# Side-chain edits in a minibinder against FlbT

A phenylalanine, set in a loop just beyond a leucine-bearing helix, offered a broad aromatic surface at the chosen site on the flagellum biosynthesis repressor protein FlbT. A three-helix minibinder of 64 residues was modelled against it.

Target sequence: MALKLTLKPDEKIIVNGCEMRNSSRRHVMIIESHADVVRGHDLLDEGDAATPVSRVYYLIQCVLVRANLRDKLVPVIQKDLATLATIFGGSNLSQIFEAASFVSLSDYYKALRALRPVMRYEAELLTFKVGQAVRDDFDMPAPPAAAPAVSEYAR

Starting binder sequence: QSPEEARKERIRRVIRVALRRGIVFTPGEIDLIREGLIDNGFSPDEVREIVAELEEARRRAARQ

In silico complex, binder last:
């Protein structure tokens, strides 16, 4: 499945565990076959990992790109995920369990993907934006006989 | 109104909206909110009052 990526200047990405950085110009890359891609906006630097969820996310990111850290960090990651499971509930709890399952399968890309909504919720909670974290703009409209689908036009 | 008081008023409004929408926070999430309130200059009495509202919402939801 082909994937078209428009890369910002100096944007870092991870492709199948390979850490890459774009040059000083915008580029478009087409990945012709399947690849696990983490975009620059989903990457953390160590200094960005200041919250419980972001710290676990960062550790998983580290083992994604550096397999030699797996034996040392995976036990820490699983312990920290168990701690997160005592903090959150609902869909966040489900995603924490899913991340732990993917870590045990060494699928660190999917583990990161499972944690992103949890990390976003945590950030919104800590900045007091929790009402927006629920994505209430995606709530189903009242079920009238002909409720319109969300238009692809800007609303 | 001072910038600090405006920020605290926005935070109170966010919490009120979340509760009105039926959002229920876990004890762990309430602990995170408590720390955030302290970091934003809420007094111990203000924090206790807000946390009590969050905990009451949990109890109300558990009775359903």
């Amino acid at each position: 499945m082909a994937l078209k990526l428009t890369l910002k200047p100096d944007e870092k990405i991870i492709v199948n565990g390979c850490e890459m950085r774009n040059s000083s110009r915008r580029h478009v890359m087409i990945i012709e076959s399947h690849a696990d891609v983490v975009r620059g906006h989903d990457l953390l630097d160590e200094g960005d990992a200041a919250t419980p969820v972001s710290r676990v996310y960062y550790l998983i990111q580290c083992v994604l790109v550096r397999a030699n850290l797996r034996d040392k960090l995976v036990p820490v990651i699983q312990k920290d995920l168990a701690t997160l499971a005592t903090i959150f509930g609902g869909s966040n709890l489900s995603q924490i369990f899913e991340a732990a399952s993917f870590v045990s399968l060494s699928d660190y890309y999917k583990a990161l993907r499972a944690l992103r909504p949890v990390m976003r919720y945590e950030a919104e909670l800590l900045t007091f934006k929790v009402g927006q974290a629920v994505r209430d703009d995606f709530d189903m409209p009242a079920p009238p006989a002909a409720a319109p689908a969300v238009s692809e036009y800007a609303r | 109104q001072s910038p600090e008081e405006a920020r605290k008023e926005r935070i109170r409004r966010v919490i009120r909206v979340a509760l009105r929408r039926g959002i229920v926070f876990t004890p762990g999430e309430i602990d995170l909110i408590r720390e955030g309130l302290i970091d934003n200059g809420f007094s111990p009495d203000e924090v206790r009052e807000i946390v009590a509202e969050l905990e009451e919402a949990r109890r109300r939801a558990a009775r359903q």

All structures and changes in binding described here were computational predictions, and none was observed experimentally.

Initially, binder Ile11, Val14 and Ile15 in helix 1 and Leu37 in helix 2 surrounded that ring, target Phe128. Binder Phe25, Glu29, Leu32 and Ile33 covered target Leu125. Each design was made from, and compared with, the best so far, called the incumbent.

## The helices around target Phe128

The first design, p.Arg10Ile, ranked lower than the starting binder and could not be placed reliably on the target. Binder Arg10, in helix 1, had no persistent target contact, so the contacts did not explain the cost of trading its charge for a branched hydrocarbon.

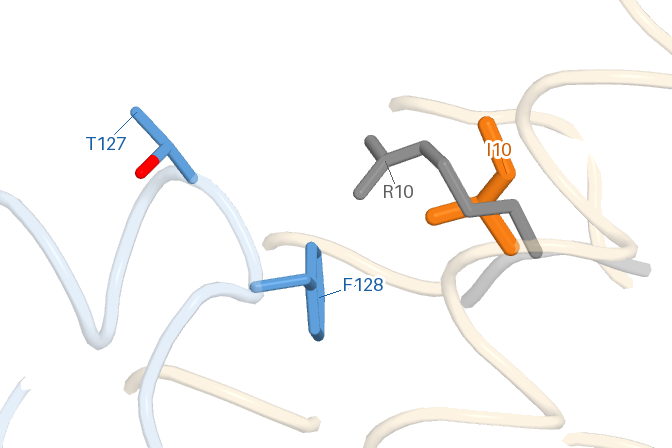
Binder p.Arg10Ile on the earlier pose near target Thr127 and Phe128, with the old side chain gray, the new one orange and target residues blue. Dashes in these pictures mark polar contacts in a single prediction; the discussion ignores those that don't recur across predictions.

With p.Val14Ile + p.Ile15Val + p.Glu29Lys + p.Ile33Met, predicted binding was reduced and the pose became uncertain. Binder Val14 and Ile15 had touched target Phe128, and binder Ile33 target Leu125. Binder Glu29 had lain against target Phe88 and Leu125 while hydrogen-bonding to Tyr121. Lysine cannot accept that bond, a plausible but unisolated cause.

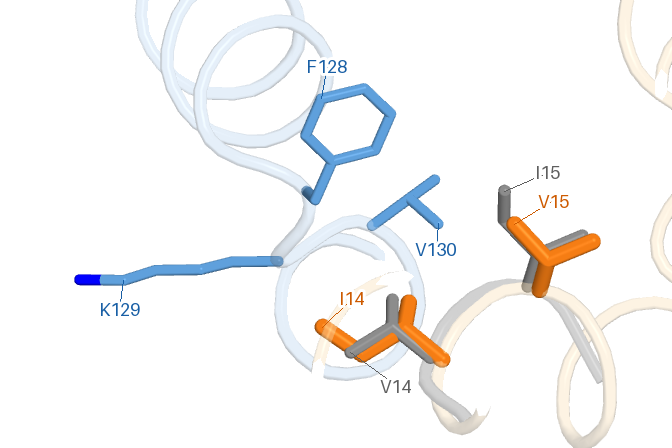
Binder p.Val14Ile and p.Ile15Val on the earlier pose beside target Phe128, Lys129 and Val130.

The design p.Glu4Ser + p.Ile15Leu + p.Arg21Glu + p.Gly36Tyr scored below the incumbent, without a dependable pose. Binder Glu4 and Arg21 had no lasting target partners, whereas Ile15 rested on target Phe128 and Gly36, in helix 2, grazed it. A tyrosine replacing glycine may have crowded that ring.

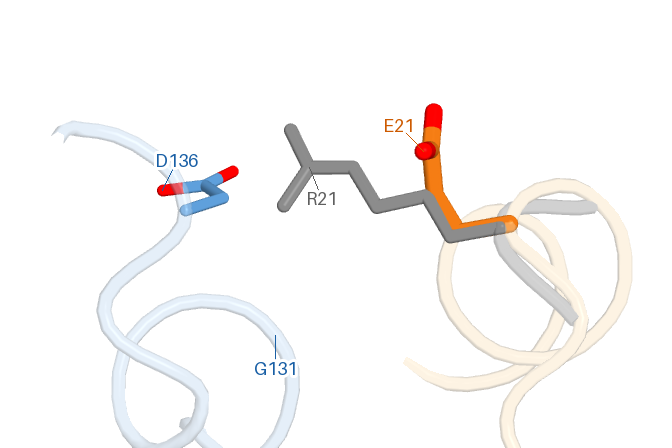
Binder p.Arg21Glu on the earlier pose near target Gly131 and Asp136.

The pair p.Val14Leu + p.Ala18Val came out behind in the prediction and yielded no trustworthy complex. Both edits enlarged side chains on one face of binder helix 1, where Val14 already met target Phe128 and Ala18 made no steady contact. There may have been little room to spare.

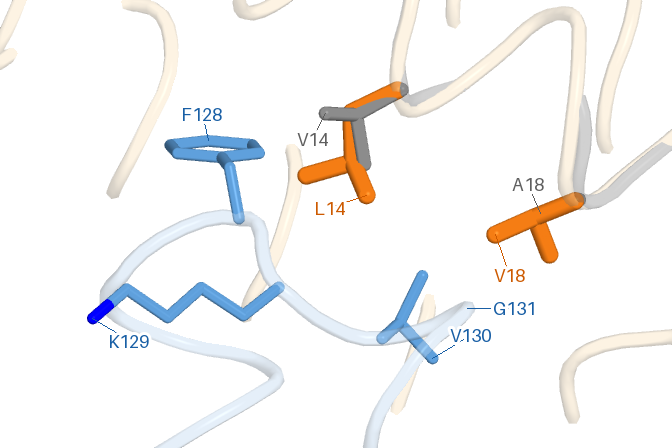
Binder p.Val14Leu and p.Ala18Val on the earlier pose beside target Phe128, Lys129, Val130 and Gly131.

Next, p.Gln1Pro + p.Arg10Lys + p.Pro27Ala + p.Gly36Phe was predicted to be harmful, and its placement was unresolved. Of the replaced binder residues, only Gly36 had even brushed the target, at Phe128. Aromatic bulk there was again suspect, though the accompanying edits could have contributed.

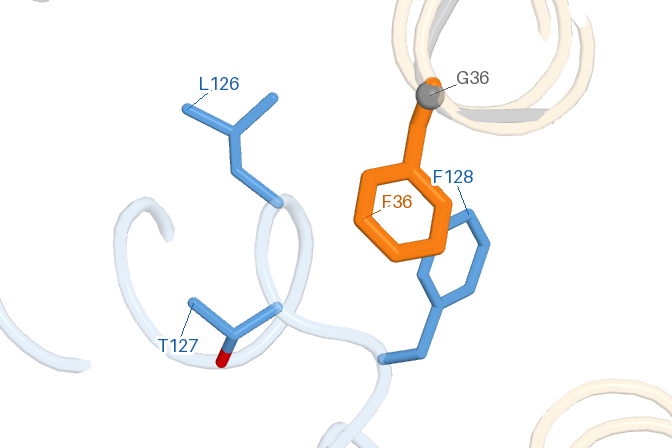
Binder p.Gly36Phe on the earlier pose beside target Leu126, Thr127 and Phe128.

Under p.Leu32Phe, predicted binding was essentially unchanged. Leucine at this position in binder helix 2 had contacted target Phe88, Leu125 and Leu126. In a shifted pose, phenylalanine kept Phe88 and Leu125 but exchanged Leu126 for target Pro52 and Glu122. The patch apparently accepted either hydrophobic shape, and the edit was not retained.

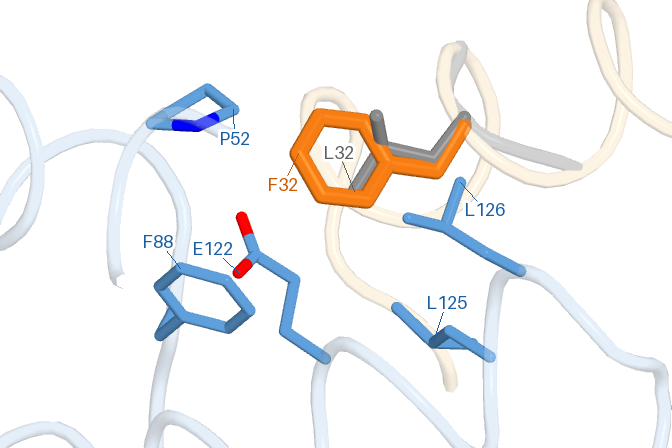
Binder p.Leu32Phe among target Pro52, Phe88, Glu122, Leu125 and Leu126, with the old binder laid onto the new pose.

The design p.Arg10Leu + p.Leu37Ile ranked lower and lacked a credible pose. Binder Leu37 had leaned on target Phe128, and isoleucine, which branches closer to the backbone, may have fitted less well. However, replacing binder Arg10 had already been costly by itself.

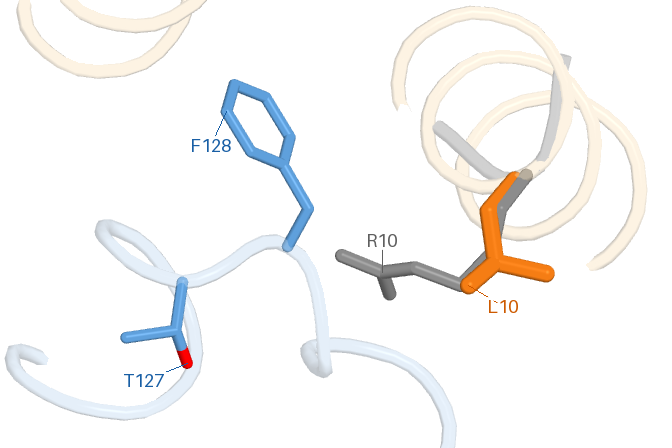
Binder p.Arg10Leu on the earlier pose near target Thr127 and Phe128.

The edit p.Ile15Tyr was predicted to be harmless. Like isoleucine, the binder tyrosine packed against target Phe128, and it added a hydrogen bond to the backbone of target Leu125. The pose moved, however, and binder Leu32 lost target Leu126, perhaps offsetting the gain. The starting binder remained the incumbent.

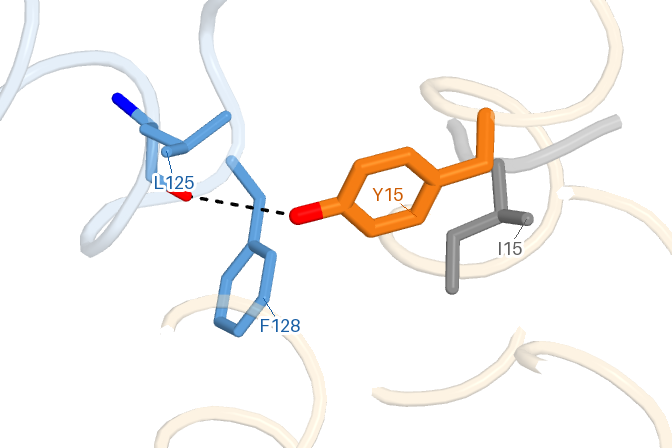
Binder p.Ile15Tyr beside target Leu125 and Phe128.

## The target's C-terminal end and the binder loop

The design p.Glu53Ala scored above the starting binder and became the incumbent. Binder Glu53, in helix 3, had no stable target contact; alanine just reached target Tyr153, while binder Leu32 lost target Leu126. So faint a contact hardly explained the gain. Removing a negative charge may have eased the approach of target Glu152 and Tyr153.

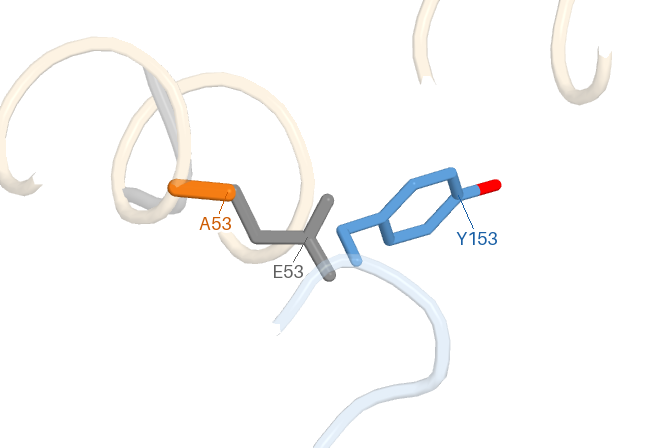
Binder p.Glu53Ala near target Tyr153, with the old binder laid onto the new pose.

On this background, p.Ile15Val + p.Glu35Ser left predicted binding about the same and was not kept. The shorter binder valine no longer held target Phe128, and binder Phe25 lost target Val130. Position 35, in helix 2, had no regular partner as either glutamate or serine.

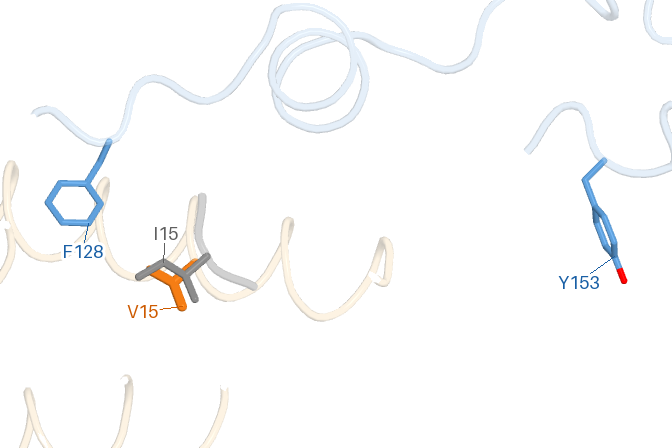
Binder p.Ile15Val near target Phe128 and Tyr153.

The design p.Arg16Asn + p.Ile33Leu + p.Leu37Val + p.Ile50Glu ranked far lower, with no reliable pose. In the incumbent, binder Arg16 formed a salt bridge with target Glu152 and, like binder Ile50, lay against target Tyr153. Binder Ile33 met target Leu125 and Phe128, and binder Leu37 also met Phe128. The edits removed a complementary charge, put an acid in a hydrophobic contact and reshaped the central packing; any of these could have mattered.

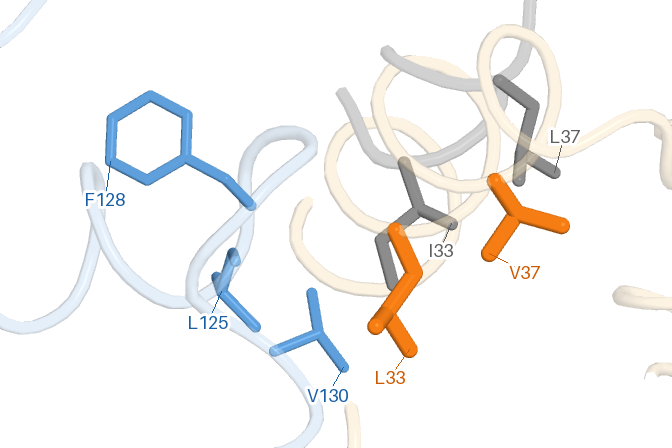
Binder p.Ile33Leu and p.Leu37Val beside target Leu125, Phe128 and Val130.

Predicted binding was reduced by p.Arg13Tyr + p.Leu19Phe + p.Asn40Arg + p.Ala53Asn, and the complex was poorly defined. The original contacts were all marginal: binder Arg13 with target Arg135, binder Asn40 with target Phe128, and binder Leu19 and Ala53 with target Tyr153. They identified no clear cause, although the set displaced the recently adopted alanine.

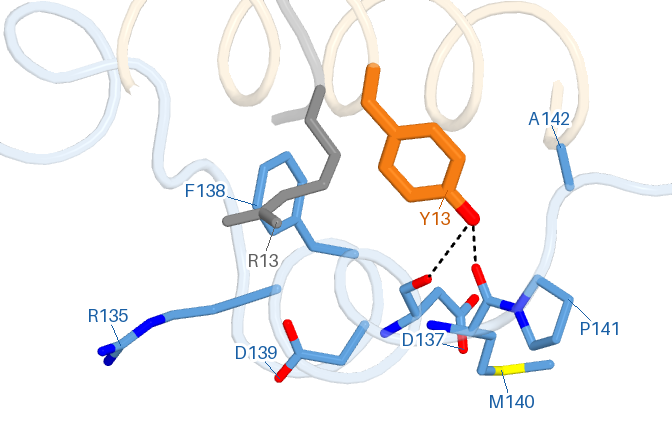
Binder p.Arg13Tyr beside the target stretch from Arg135 to Ala142, including Phe138.

The pair p.Leu19Phe + p.Thr26Ile came out far behind in the prediction and gave no convincing pose. Binder Leu19 had only skimmed target Tyr153, but Thr26, in the binder loop, hydrogen-bonded to the backbone of target Ile87. Isoleucine has no hydroxyl, so losing this anchor was a reasonable suspect, though never tested alone.

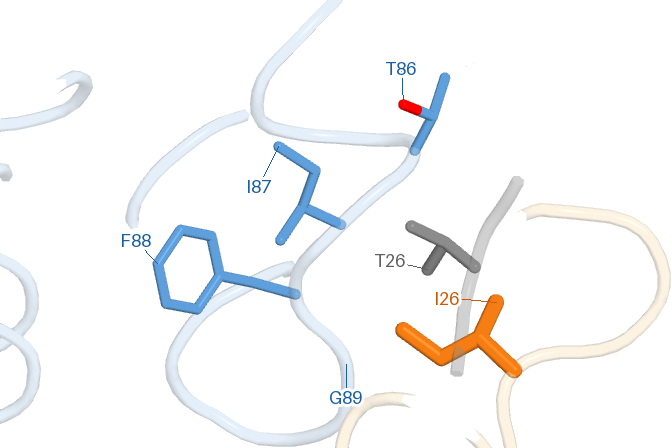
Binder p.Thr26Ile beside target Thr86, Ile87, Phe88 and Gly89.

## Helix 1 and its neighbours at the target loop

The design p.Val14Ile + p.Arg20Glu + p.Ile33Leu + p.Gly36Tyr scored far below the incumbent and could not be positioned with confidence. Binder Arg20 had no steady partner, but Val14, Ile33 and Gly36 all bordered target Phe128, and Ile33 also met target Leu125. Enlarging or reshaping them together may have overfilled the space around the ring.

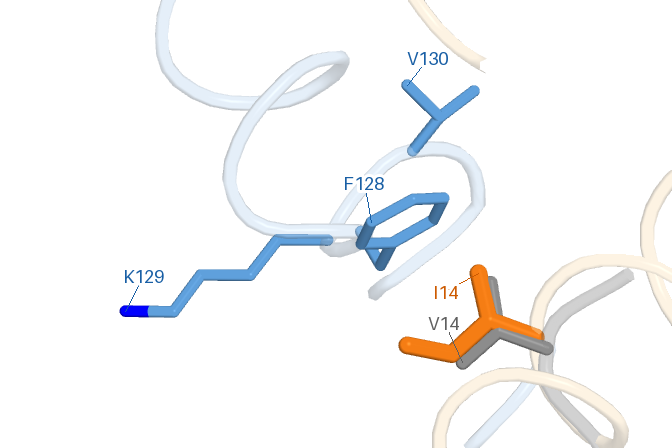
Binder p.Val14Ile on the earlier pose beside target Phe128, Lys129 and Val130.

Alone, p.Val14Ile ranked lower than the incumbent. The binder isoleucine preserved valine's contact with target Phe128 and reached target Phe138. Elsewhere, binder Arg13 gained target Phe138, binder Arg21 gained target Asp137, and binder Leu32 regained target Leu126. These additions left the decline unexplained and showed that a more extensive interface need not be favored.

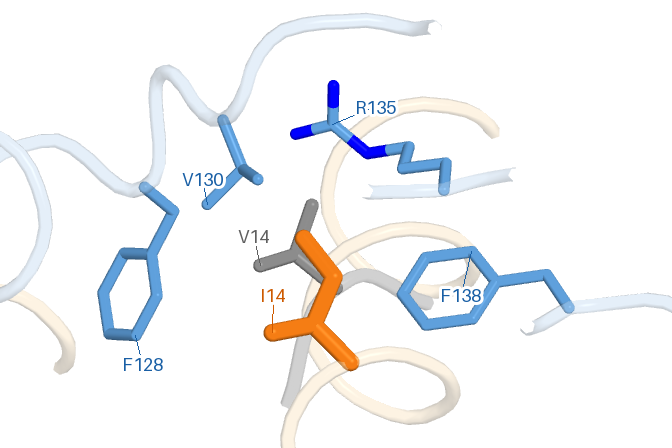
Binder p.Val14Ile among target Phe128, Val130, Arg135 and Phe138.

With p.Arg7Glu + p.Val14Glu + p.Val17Ala + p.Glu49Arg, predicted binding was improved, and all four edits passed into the new incumbent. The pose shifted. Binder Glu14 still packed against target Phe128, presumably through its methylene groups, which could leave the carboxylate exposed. Binder position 17 gave up target Val134, position 49 gave up target Tyr153, and position 7 stayed free of lasting contacts. No edit could be credited individually.

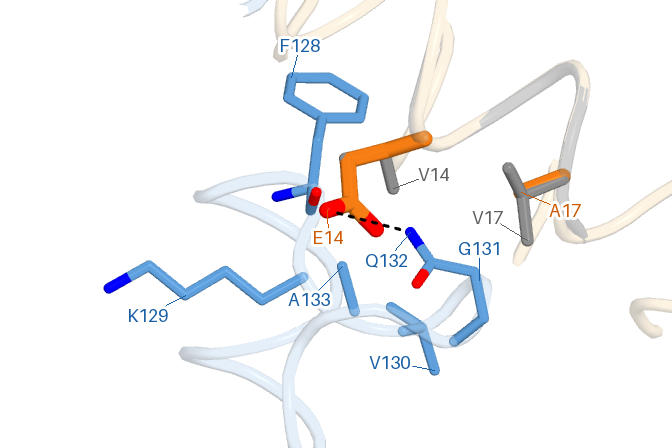
Binder p.Val14Glu and p.Val17Ala along the target stretch from Phe128 to Ala133, with the old binder laid onto the new pose.

The design p.Ile15Val + p.Asn40Gln came out far ahead in the prediction and replaced the incumbent. As the pose shifted again, binder Val15 retained isoleucine's contacts with target Phe128 and Tyr153. Binder position 40 exchanged a glancing contact with target Phe128 for similarly light ones with Leu126 and Thr127. Valine had brought no gain in earlier combinations, so the improvement may have depended on the glutamine, the altered background or both.

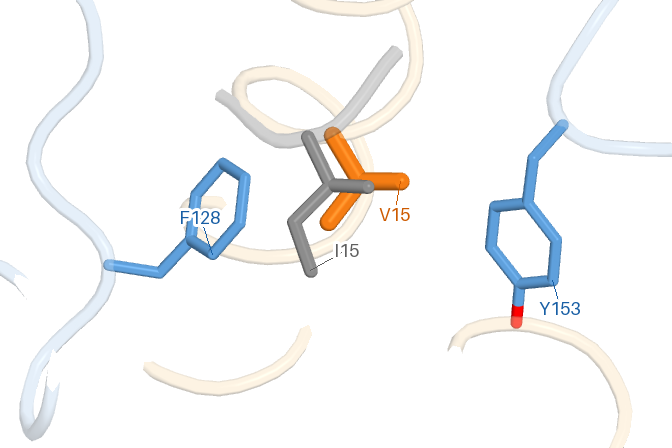
Binder p.Ile15Val near target Phe128 and Tyr153, with the old binder laid onto the new pose.

The pair p.Gln1Ser + p.Lys8Arg was predicted to be very harmful. Neither the binder's N-terminal residue nor position 8 in helix 1 touched the target consistently, before or after. The pose moved, but the contacts offered no explanation for so large a loss from chemically mild edits.

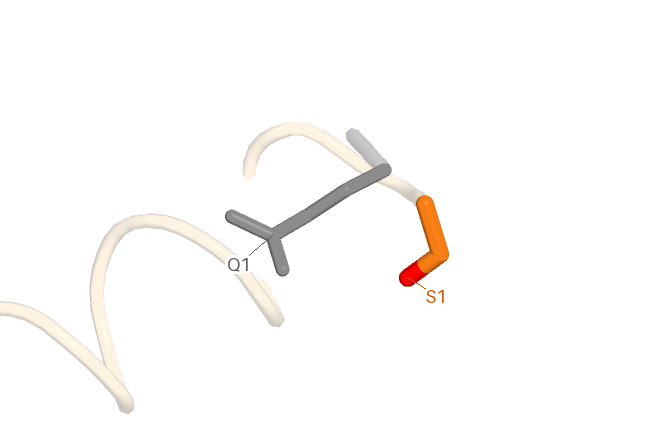
Binder p.Gln1Ser, with no target residue close enough to be drawn.

The design p.Ala18Leu + p.Leu19Ala + p.Arg20Met + p.Ile33Phe ranked far lower and had no secure pose. Binder Ala18 by then lay against target Phe128, as did binder Ile33, which also covered target Leu125. Binder Leu19 had grazed target Tyr153, and Arg20 had no steady contact. Larger side chains at positions 18 and 33 may have obstructed the ring's seat.

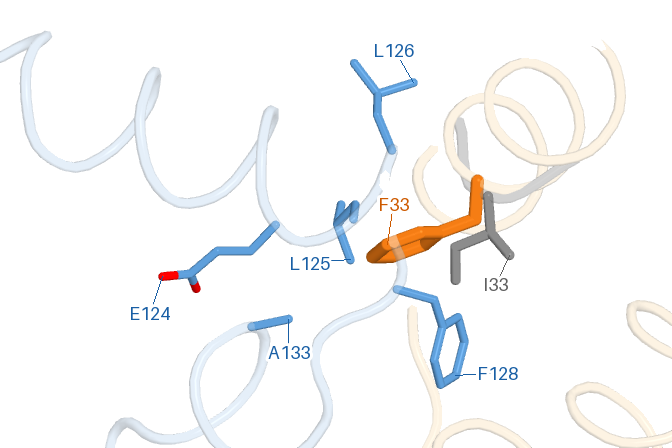
Binder p.Ile33Phe on the earlier pose near target Glu124, Leu125, Leu126, Phe128 and Ala133.

## What FlbT asked of a binder

The best design carried p.Arg7Glu + p.Val14Glu + p.Ile15Val + p.Val17Ala + p.Asn40Gln + p.Glu49Arg + p.Glu53Ala. It ranked far higher than the starting binder, and its interface was predicted with confidence.

Final binder sequence: QSPEEAEKERIRREVRAALRRGIVFTPGEIDLIREGLIDQGFSPDEVRRIVAALEEARRRAARQ

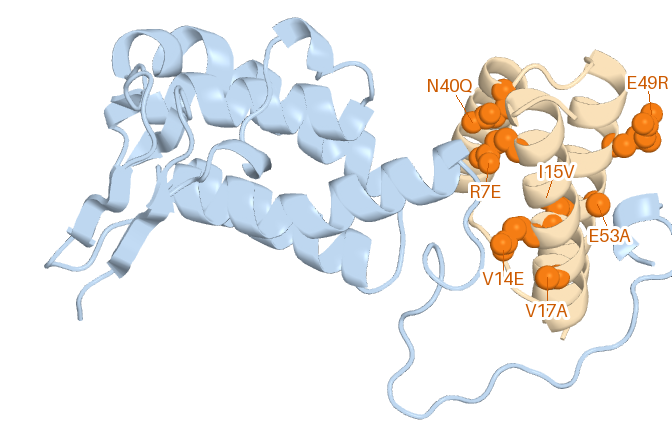
The final complex, with the target pale blue, the binder pale orange and side chains differing from the start shown as orange spheres.

The predictions favored a close-fitting seat for target Phe128, formed by binder Ile11, Glu14, Val15, Ala18, Phe25 and Ile33. Its lining was mostly hydrophobic, with glutamate accommodated at position 14. Binder Arg10 hydrogen-bonded to the backbone of target Thr127 and Phe128 and lay along Lys129; every design replacing it had fallen behind.

Beside this seat, the models favored hydrophobic cover for target Leu125 from binder Phe25, Leu32 and Ile33, with leucine or phenylalanine serving at position 32. Binder Ile23 covered target Val134. Polar anchors came from binder Thr26, bonded to the backbone of target Ile87, and binder Glu29, bonded to target Tyr121. Target Tyr153 rested against binder Arg12, Val15, Ile50 and Glu46, the last hydrogen-bonding to it despite lying near the like charge of target Glu152. Nearby, alanine was preferred to glutamate at binder position 53.

The predictions argued against isoleucine at binder position 14 and against stripping the charge from position 10. More tentatively, because these edits came only in combinations, they disfavored added bulk at positions 18 and 36, replacement of Ile33, and loss of the hydrogen-bonding groups at positions 26 and 29.